The target was the transcriptional regulator MraZ from Oscillospiraceae.

Target sequence: MLMGQYEHSIDPKNRINFPAKFREQLGESFILTVGLDECVAVYSAEEWDKLEQKINQLPMSRGRSIKRYFFSNAVTVEPDKQGRILLPTHLREYAHLEKDVIVTGASDHAEIWDVTRWQNYIGHLTSESVAEELDSLEF

Starting nanobody, numbered sequentially along the chain: EVQLVESGGGLVQPGGSLRLSCVGSGRISSIDMMGWYRQAPGQEPEFLARITRGGPLEYADSVKGRFTISRDLAKSTVYLQMDYLKPEDTAVYYCNAFFMRDVSEAWGQGTQVTVSS

Co-folded model of the target and the binder:
Amino acid sequence: MLMGQYEHSIDPKNRINFPAKFREQLGESFILTVGLDECVAVYSAEEWDKLEQKINQLPMSRGRSIKRYFFSNAVTVEPDKQGRILLPTHLREYAHLEKDVIVTGASDHAEIWDVTRWQNYIGHLTSESVAEELDSLEF
Amino acid sequence: EVQLVESGGGLVQPGGSLRLSCVGSGRISSIDMMGWYRQAPGQEPEFLARITRGGPLEYADSVKGRFTISRDLAKSTVYLQMDYLKPEDTAVYYCNAFFMRDVSEAWGQGTQVTVSS
């Protein structure tokens, strides 16, 4: 289970040190792709295979556009000896990653956010906003 | 669990415009993507446009530049603005919700769009 958040900086070669706790859970290689927010989604090979198998069960005409969204942007990465991963240009542009990033756990996957965008996102998750969502679940 | 209701379809002349609406109800906070598809008789459904929870958009090449997807989160509504309509756009238009957690979908009942002189 991927939990917590870690601050890192992108180096001149567009790499970040990926959290050791997350590397232990994600494995020797893992997948980066576009998130549902303007962030980079990070999956273990196992979770990625599960996602693909479920999407392949959709009717071809509908599943194709969803596969194009997630799979055409996906890359497999392996951390180097220092635990660094390369952030591809198309994912850095999608998530607006420039210098400082947050790597956060989202249970079955991790996410890489620009620090400023993460702070804005967290600011919109006020106690009021969370309380409204919980009330809807009781209905 | 999630219900989608489309509206705004109808008869329009070639070159005209329509704005479709899709109102979601139920457990809409679990929706990860909303989109529009259309289906003409005897054809497979065609993807048109989608918007993700975080805002990123995607359009099919066939409608890019003519169709615009947008949303009003306060009204739980997704819109499809359709401009420069052609007879080939005649179809039933469906709103679709996608749930990433279990890779499932919900569909509206559809709204008819007819482009005819």

Nothing was measured experimentally; all structures and effects described here were computed predictions.

The first candidate changed Thr52 to Ser and Gly54 to Ala in CDR2 of the starting nanobody, which served as the initial template. Predicted affinity was lower. Thr52 had rested against target Leu36 and Tyr69, and both Thr52 and the backbone of Gly54 had hydrogen-bonded to the main chain of that leucine. The candidate could not be placed reliably on the target, so neither change could be singled out, and both were dropped.

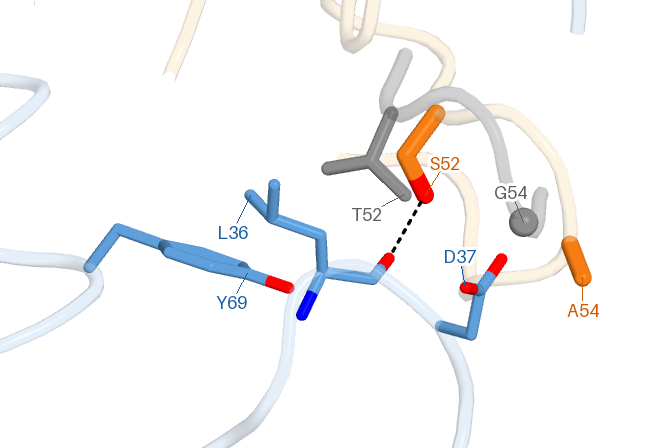
Binder Thr52 to Ser and Gly54 to Ala, with old side chains in gray, new ones in orange, and target Leu36, Asp37 and Tyr69 in blue. Only one of the repeated predictions is pictured each time, with dashes for its possible hydrogen bonds; only those that persist from model to model count as bonds in the text.

Changing Val103 to Ile in CDR3 left the modelled interaction about as strong as the template's. Valine lay against target Lys54, Ile55 and Leu58, and isoleucine, longer by one carbon, kept these contacts while also reaching Leu51. The added hydrophobic contact brought no clear benefit, and the template kept valine.

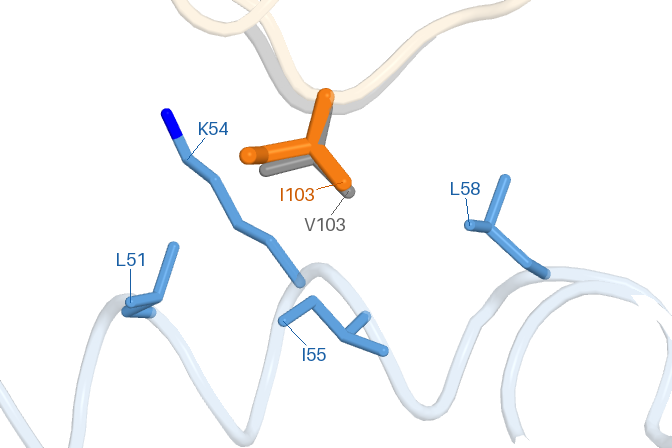
Binder Val103 to Ile beside target Leu51, Lys54, Ile55 and Leu58.

Arg53 to Gln, Gly54 to Tyr and Pro56 to Ser, all in CDR2, together had a negative predicted effect. In the template, Arg53 grazed target Leu36, Gly54 bonded to its backbone, and Pro56 leaned on target Tyr94. No dependable arrangement emerged for the candidate, which was discarded. An aromatic ring may have been hard to accommodate where the two backbones met.

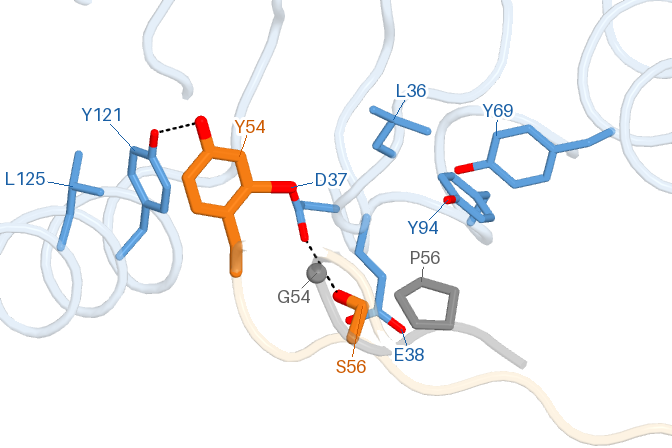
Binder Gly54 to Tyr and Pro56 to Ser, with target residues including Leu36, Asp37, Glu38 and Tyr94.

With Met33 to Ile in CDR1 and Gly54 to Ala in CDR2, the modelled interaction got weaker. The flexible methionine had reached a hydrophobic cluster of target Leu36, Tyr69 and Phe70. The new contacts were uncertain, so the cause could have been the shorter, branched isoleucine, the methyl group added beside the backbone hydrogen bond, or both. Neither was kept.

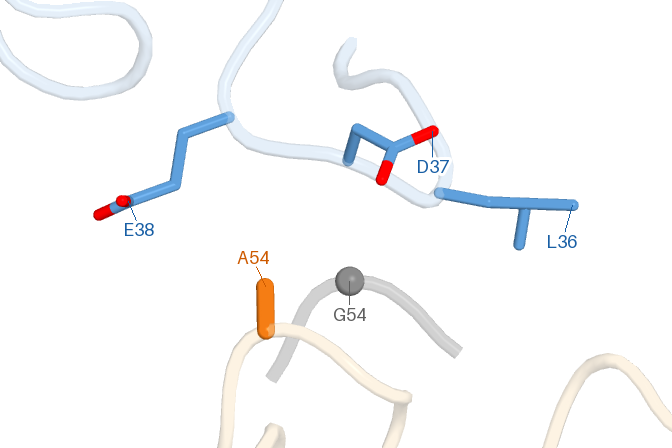
Binder Gly54 to Ala, superimposed on the template's pose, near target Leu36, Asp37 and Glu38.

A candidate pairing Thr52 to Val with Arg53 to Tyr had lower predicted affinity and was set aside. Valine resembles threonine in shape but lacks the hydroxyl available for bonding to the backbone of target Leu36. Tyrosine replaced a flexible, charged CDR2 side chain that had only brushed that leucine. Without a trustworthy model of the complex, the contacts did not reveal which mattered.

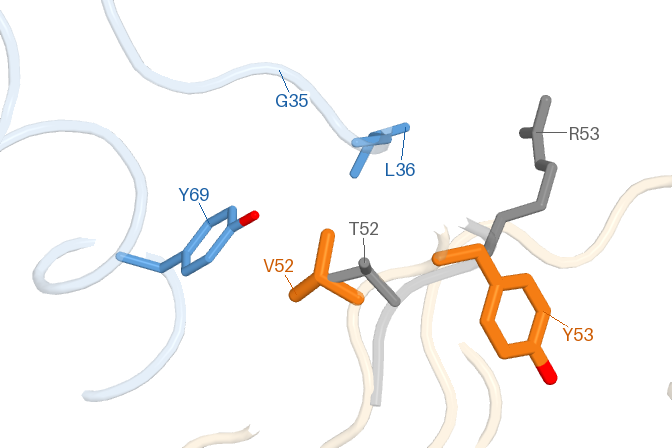
Binder Thr52 to Val and Arg53 to Tyr, overlaid on the template's pose, with target Gly35, Leu36 and Tyr69.

Val103 to Leu, made alone, weakened the modelled interaction, so valine stayed. Its contacts with target Lys54, Ile55 and Leu58 gave way to a poorly defined complex. Because the equally large isoleucine had been tolerated, shape seemed the likelier cause: valine and isoleucine branch next to the backbone, whereas leucine branches one carbon farther out.

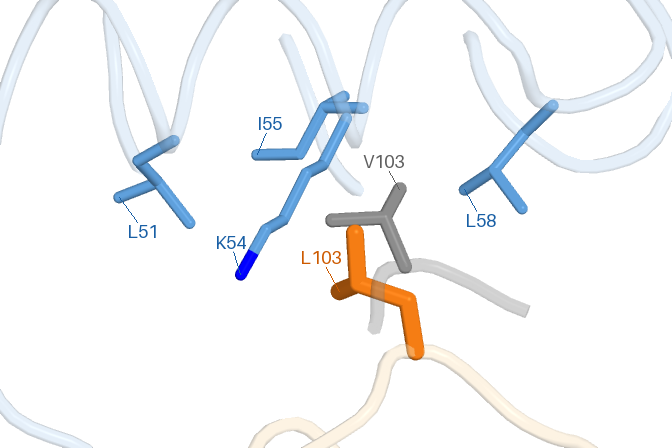
Binder Val103 to Leu with target Leu51, Lys54, Ile55 and Leu58.

The predicted effect of Gly54 to Asp was negative. Glycine had paired its backbone with that of target Leu36, while the candidate had no well-supported position and was not retained. Any side chain might hinder so close an approach, and a carboxylate could also have been repelled by the target's neighboring Asp37 and Glu38.

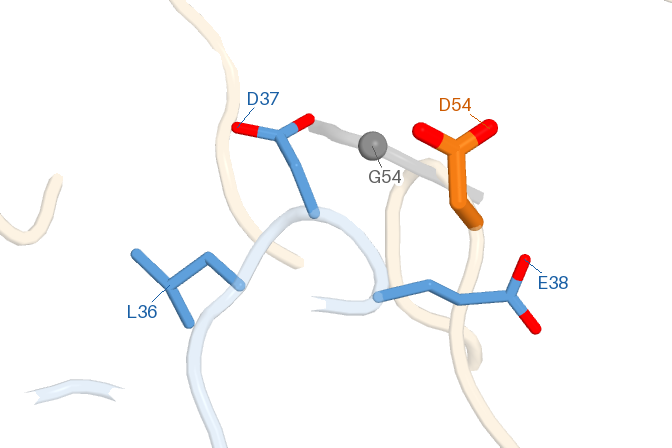
Binder Gly54 to Asp near target Leu36, Asp37 and Glu38.

Thr52 to His in CDR2, combined with Phe98 to His in CDR3, gave much lower predicted affinity. Thr52 had contacted target Leu36 and Tyr69, and Phe98 had lain against target Ile66. Polar imidazole rings probably suited these largely hydrophobic partners poorly, although their placement could not be established. The template was unchanged.

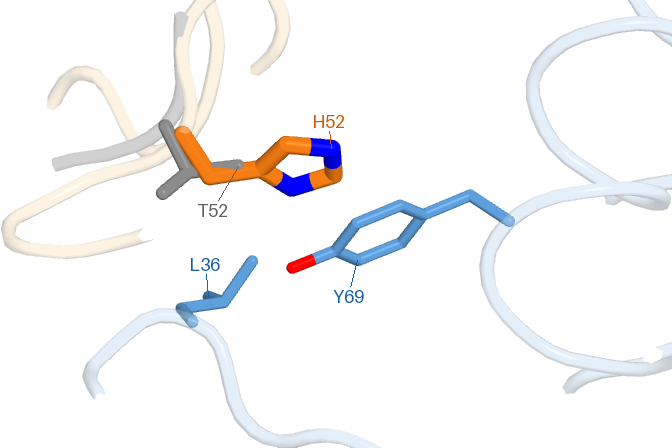
Binder Thr52 to His, laid onto the template's pose, beside target Leu36 and Tyr69.

Arg27 to Ile in CDR1 made essentially no difference to predicted affinity. Neither residue held a consistent contact with the target, which plausibly explained why exchanging a charge for a hydrophobic group mattered so little. The change was not carried forward.

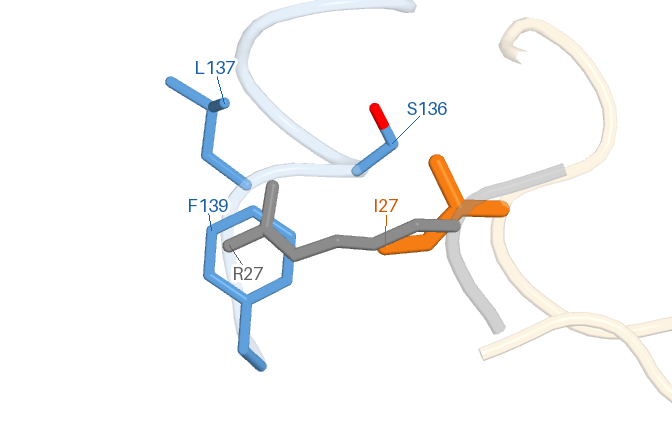
Binder Arg27 to Ile, shown with target Ser136, Leu137 and Phe139.

The modelled interaction became weaker when CDR2 received Arg53 to Leu, Gly55 to Leu and Pro56 to Tyr. Arg53 and Gly55 had made only glancing contact with target Leu36, and Pro56 had met target Tyr94. The new contacts were unresolved, but losing both a glycine and a proline may have altered the loop's shape. All three changes were dropped.

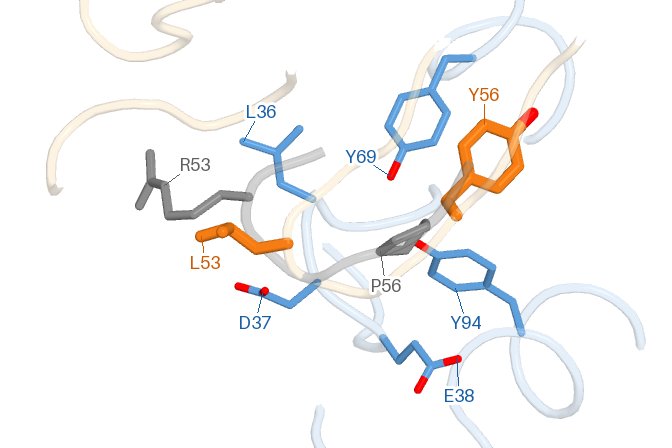
Binder Arg53 to Leu and Pro56 to Tyr with target Leu36, Asp37, Glu38, Tyr69 and Tyr94.

Combining Arg27 to Ser with Gly54 to Phe lowered predicted affinity, and the template stood. The candidate's position on the target was uncertain. Since Arg27 had no stable partner and had already tolerated isoleucine, suspicion fell mainly on the bulky ring introduced where glycine had bonded to the backbone of target Leu36.

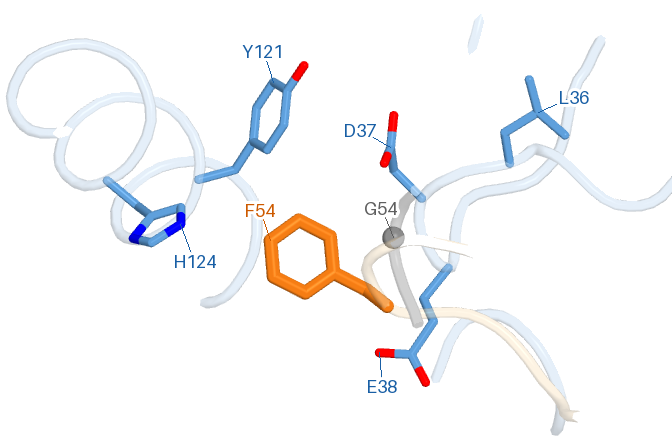
Binder Gly54 to Phe with target Leu36, Asp37, Glu38, Tyr121 and His124.

Changing Glu105 to Phe in CDR3 made the modelled interaction stronger. Glutamate had touched target Leu58 and Arg62, forming a salt bridge with the arginine. Phenylalanine gave up the bridge, kept both neighbors and also reached target Ile66, suggesting that covering this hydrophobic surface was worth more than the charge pair. In the binder framework, Tyr37 traded packing against target Arg62 for a hydrogen bond to its backbone, and Glu44 came against target Ser61. This candidate became the template.

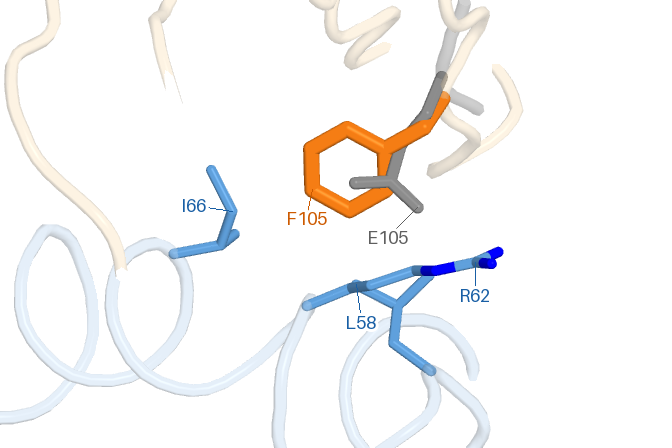
Binder Glu105 to Phe beside target Leu58, Arg62 and Ile66.

On the new template, Ile28 to Thr in CDR1, Glu58 to Asp in CDR2 and Val103 to Leu in CDR3 had a negative predicted effect. Ile28 had skimmed target Glu138, Glu58 had formed a salt bridge with target Arg68, and Val103 had met target Lys54, Ile55 and Leu58. No reliable contacts could be assigned afterward, and the candidate was abandoned. Binder Leu103, already unfavorable alone, may have been enough to explain the result.

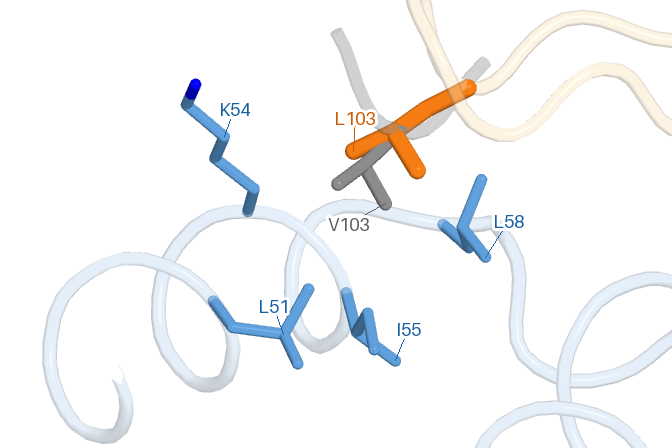
Binder Val103 to Leu near target Leu51, Lys54, Ile55 and Leu58.

For Gly54 to Glu in CDR2 with Arg101 to Lys in CDR3, predicted affinity was lower, and neither change was adopted. Arg101 had scarcely reached target Lys54, and lysine preserved its charge. Although the complex was too uncertain to inspect, replacing the glycine bonded to target Leu36 again seemed the more probable cause.

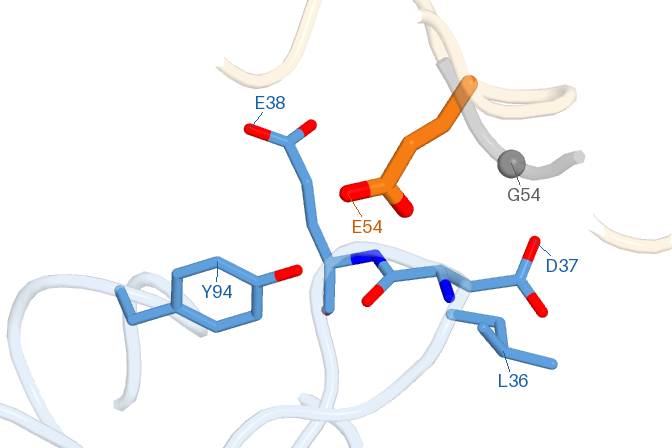
Binder Gly54 to Glu, superimposed on the template's pose, with target Leu36, Asp37, Glu38 and Tyr94.

Ile28 to Thr in CDR1, together with Thr52 to Val and Pro56 to Thr in CDR2, gave higher predicted affinity. Thr56 kept proline's contact with target Tyr94 and added a hydrogen bond to it. Val52 lost the hydrogen bond to target Leu36 but still fitted against Leu36 and Tyr69, so that bond was apparently dispensable here. Thr28 lost the faint contact with target Glu138.

Elsewhere, binder Tyr37, Arg53 and Glu58 settled against target Arg62, Leu36 and Tyr69, respectively, while binder Met33 drew away from target Leu36. The new bond from Thr56 was a plausible contributor, but no change had been isolated. All three entered the template.

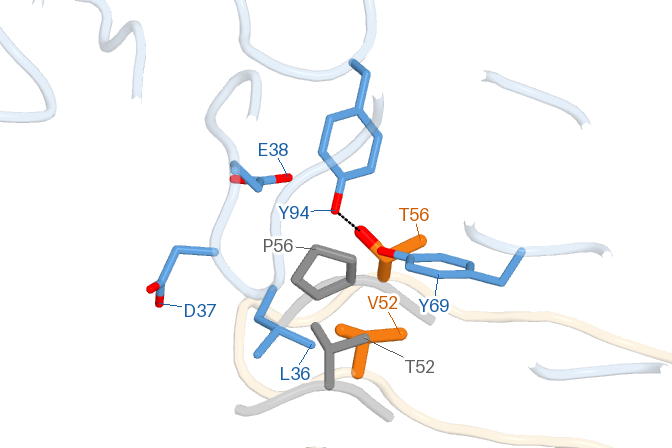
Binder Thr52 to Val and Pro56 to Thr with target Leu36, Asp37, Glu38, Tyr69 and Tyr94.

The predicted effect of Glu58 to Asp with Val103 to Ile was positive. Where binder Glu58 had rested on target Tyr69, the shorter aspartate formed a salt bridge with target Arg68. Ile103 added target Leu51 to valine's contacts, and framework Leu73 of the binder gained contact with target Phe139. Isoleucine alone had been neutral in the starting nanobody, so the gain may have come from aspartate or from the pair in this altered background. Both were carried forward.

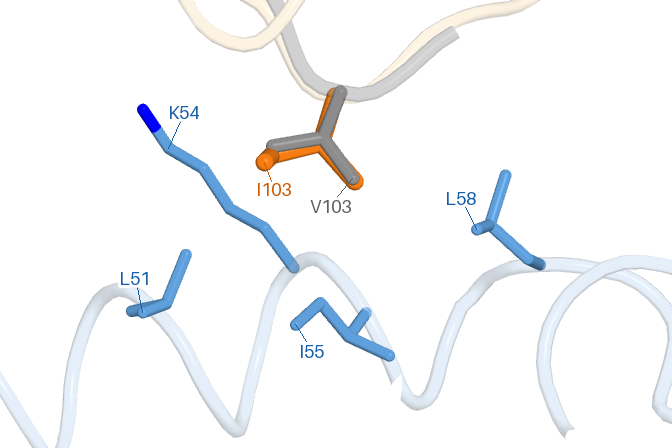
Binder Val103 to Ile with target Leu51, Lys54, Ile55 and Leu58.

Two CDR1 changes, Arg27 to Lys and Met33 to Ile, made the modelled interaction far weaker. Binder position 27 had no steady partner before or after. Met33, however, had spanned target Ile66, Tyr69 and Phe70, whereas isoleucine reached only target Leu36. Binder Ile31 and Met34 also parted from target Phe139, and binder Tyr37 stopped packing against target Arg62, although binder Arg50 gained target Tyr69. Losing methionine's long, unbranched reach was the likeliest explanation, and the template was retained.

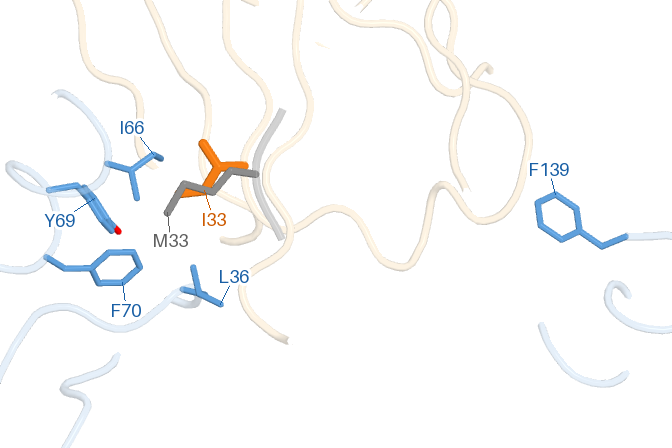
Binder Met33 to Ile with target Leu36, Ile66, Tyr69, Phe70 and Phe139.

With Arg50 to Trp and Gly54 to Asn in CDR2, plus Phe98 to Ser in CDR3, predicted affinity was much lower. Arg50 had hydrogen-bonded to target Ser65 and, like Phe98, lain against target Ile66, while Gly54 held the backbone of target Leu36. The candidate could not be positioned with confidence and was rejected. Disturbing helix and loop contacts at once may have accounted for the size of the loss.

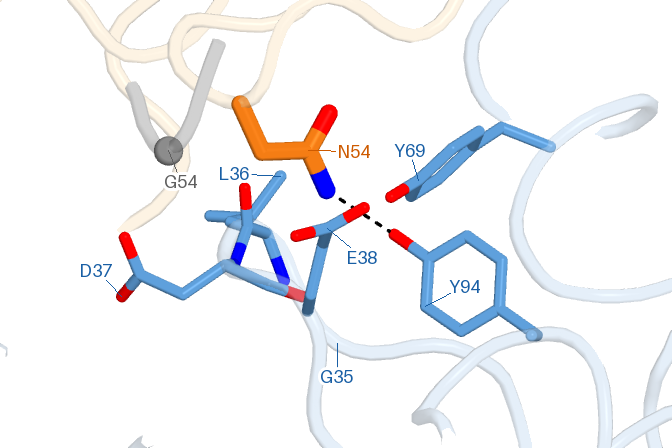
Binder Gly54 to Asn, overlaid on the template's pose, with target residues including Gly35, Leu36, Asp37 and Glu38.

The best design carried Ile28 to Thr, Thr52 to Val, Pro56 to Thr, Glu58 to Asp, Val103 to Ile and Glu105 to Phe. Its predicted affinity was far higher than the starting nanobody's, and its interface was modelled with moderate confidence.

Final sequence: EVQLVESGGGLVQPGGSLRLSCVGSGRTSSIDMMGWYRQAPGQEPEFLARIVRGGTLDYADSVKGRFTISRDLAKSTVYLQMDYLKPEDTAVYYCNAFFMRDISFAWGQGTQVTVSS

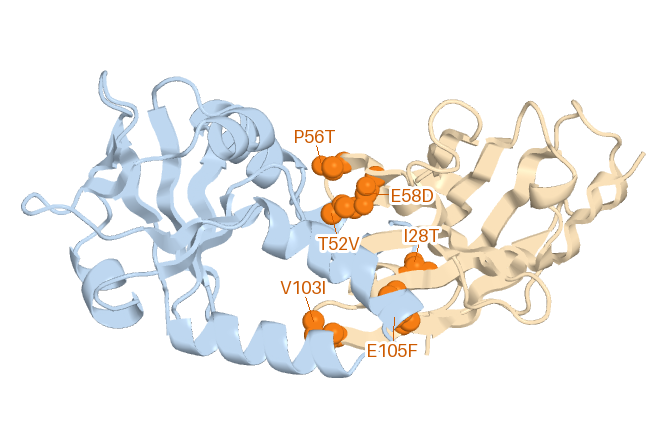
The whole final complex, with the target in pale blue, the binder in pale orange and side chains that differ from the start as orange spheres.

Overall, the predictions favored hydrophobic coverage of the target's largely helical surface at Leu51, Ile55, Leu58, Ile66, Tyr69 and Phe70. The binder supplied it with flexible methionines at 33 and 100, aromatic rings at 98 and 105, and isoleucine or valine at 103. Of the retained changes, only Glu105 to Phe was shown to help on its own. At the target's Leu36 loop, the favored binder kept Gly54 for backbone pairing, with a compact valine or threonine at 52.

Around this core, the preferred design hydrogen-bonded through Tyr37 and Arg50 to target Ser65 and through Thr56 to target Tyr94. Its Arg53 and Asp58 formed salt bridges with target Asp37 and Arg68, respectively, and its Ile31, Met34, Arg71 and Leu73 gathered around target Phe139. The predictions argued against leucine at binder position 103 and against replacing Gly54, since every candidate that did so fared worse. On the less direct evidence of combined changes, they also disfavored isoleucine at 33 and polar residues at 98.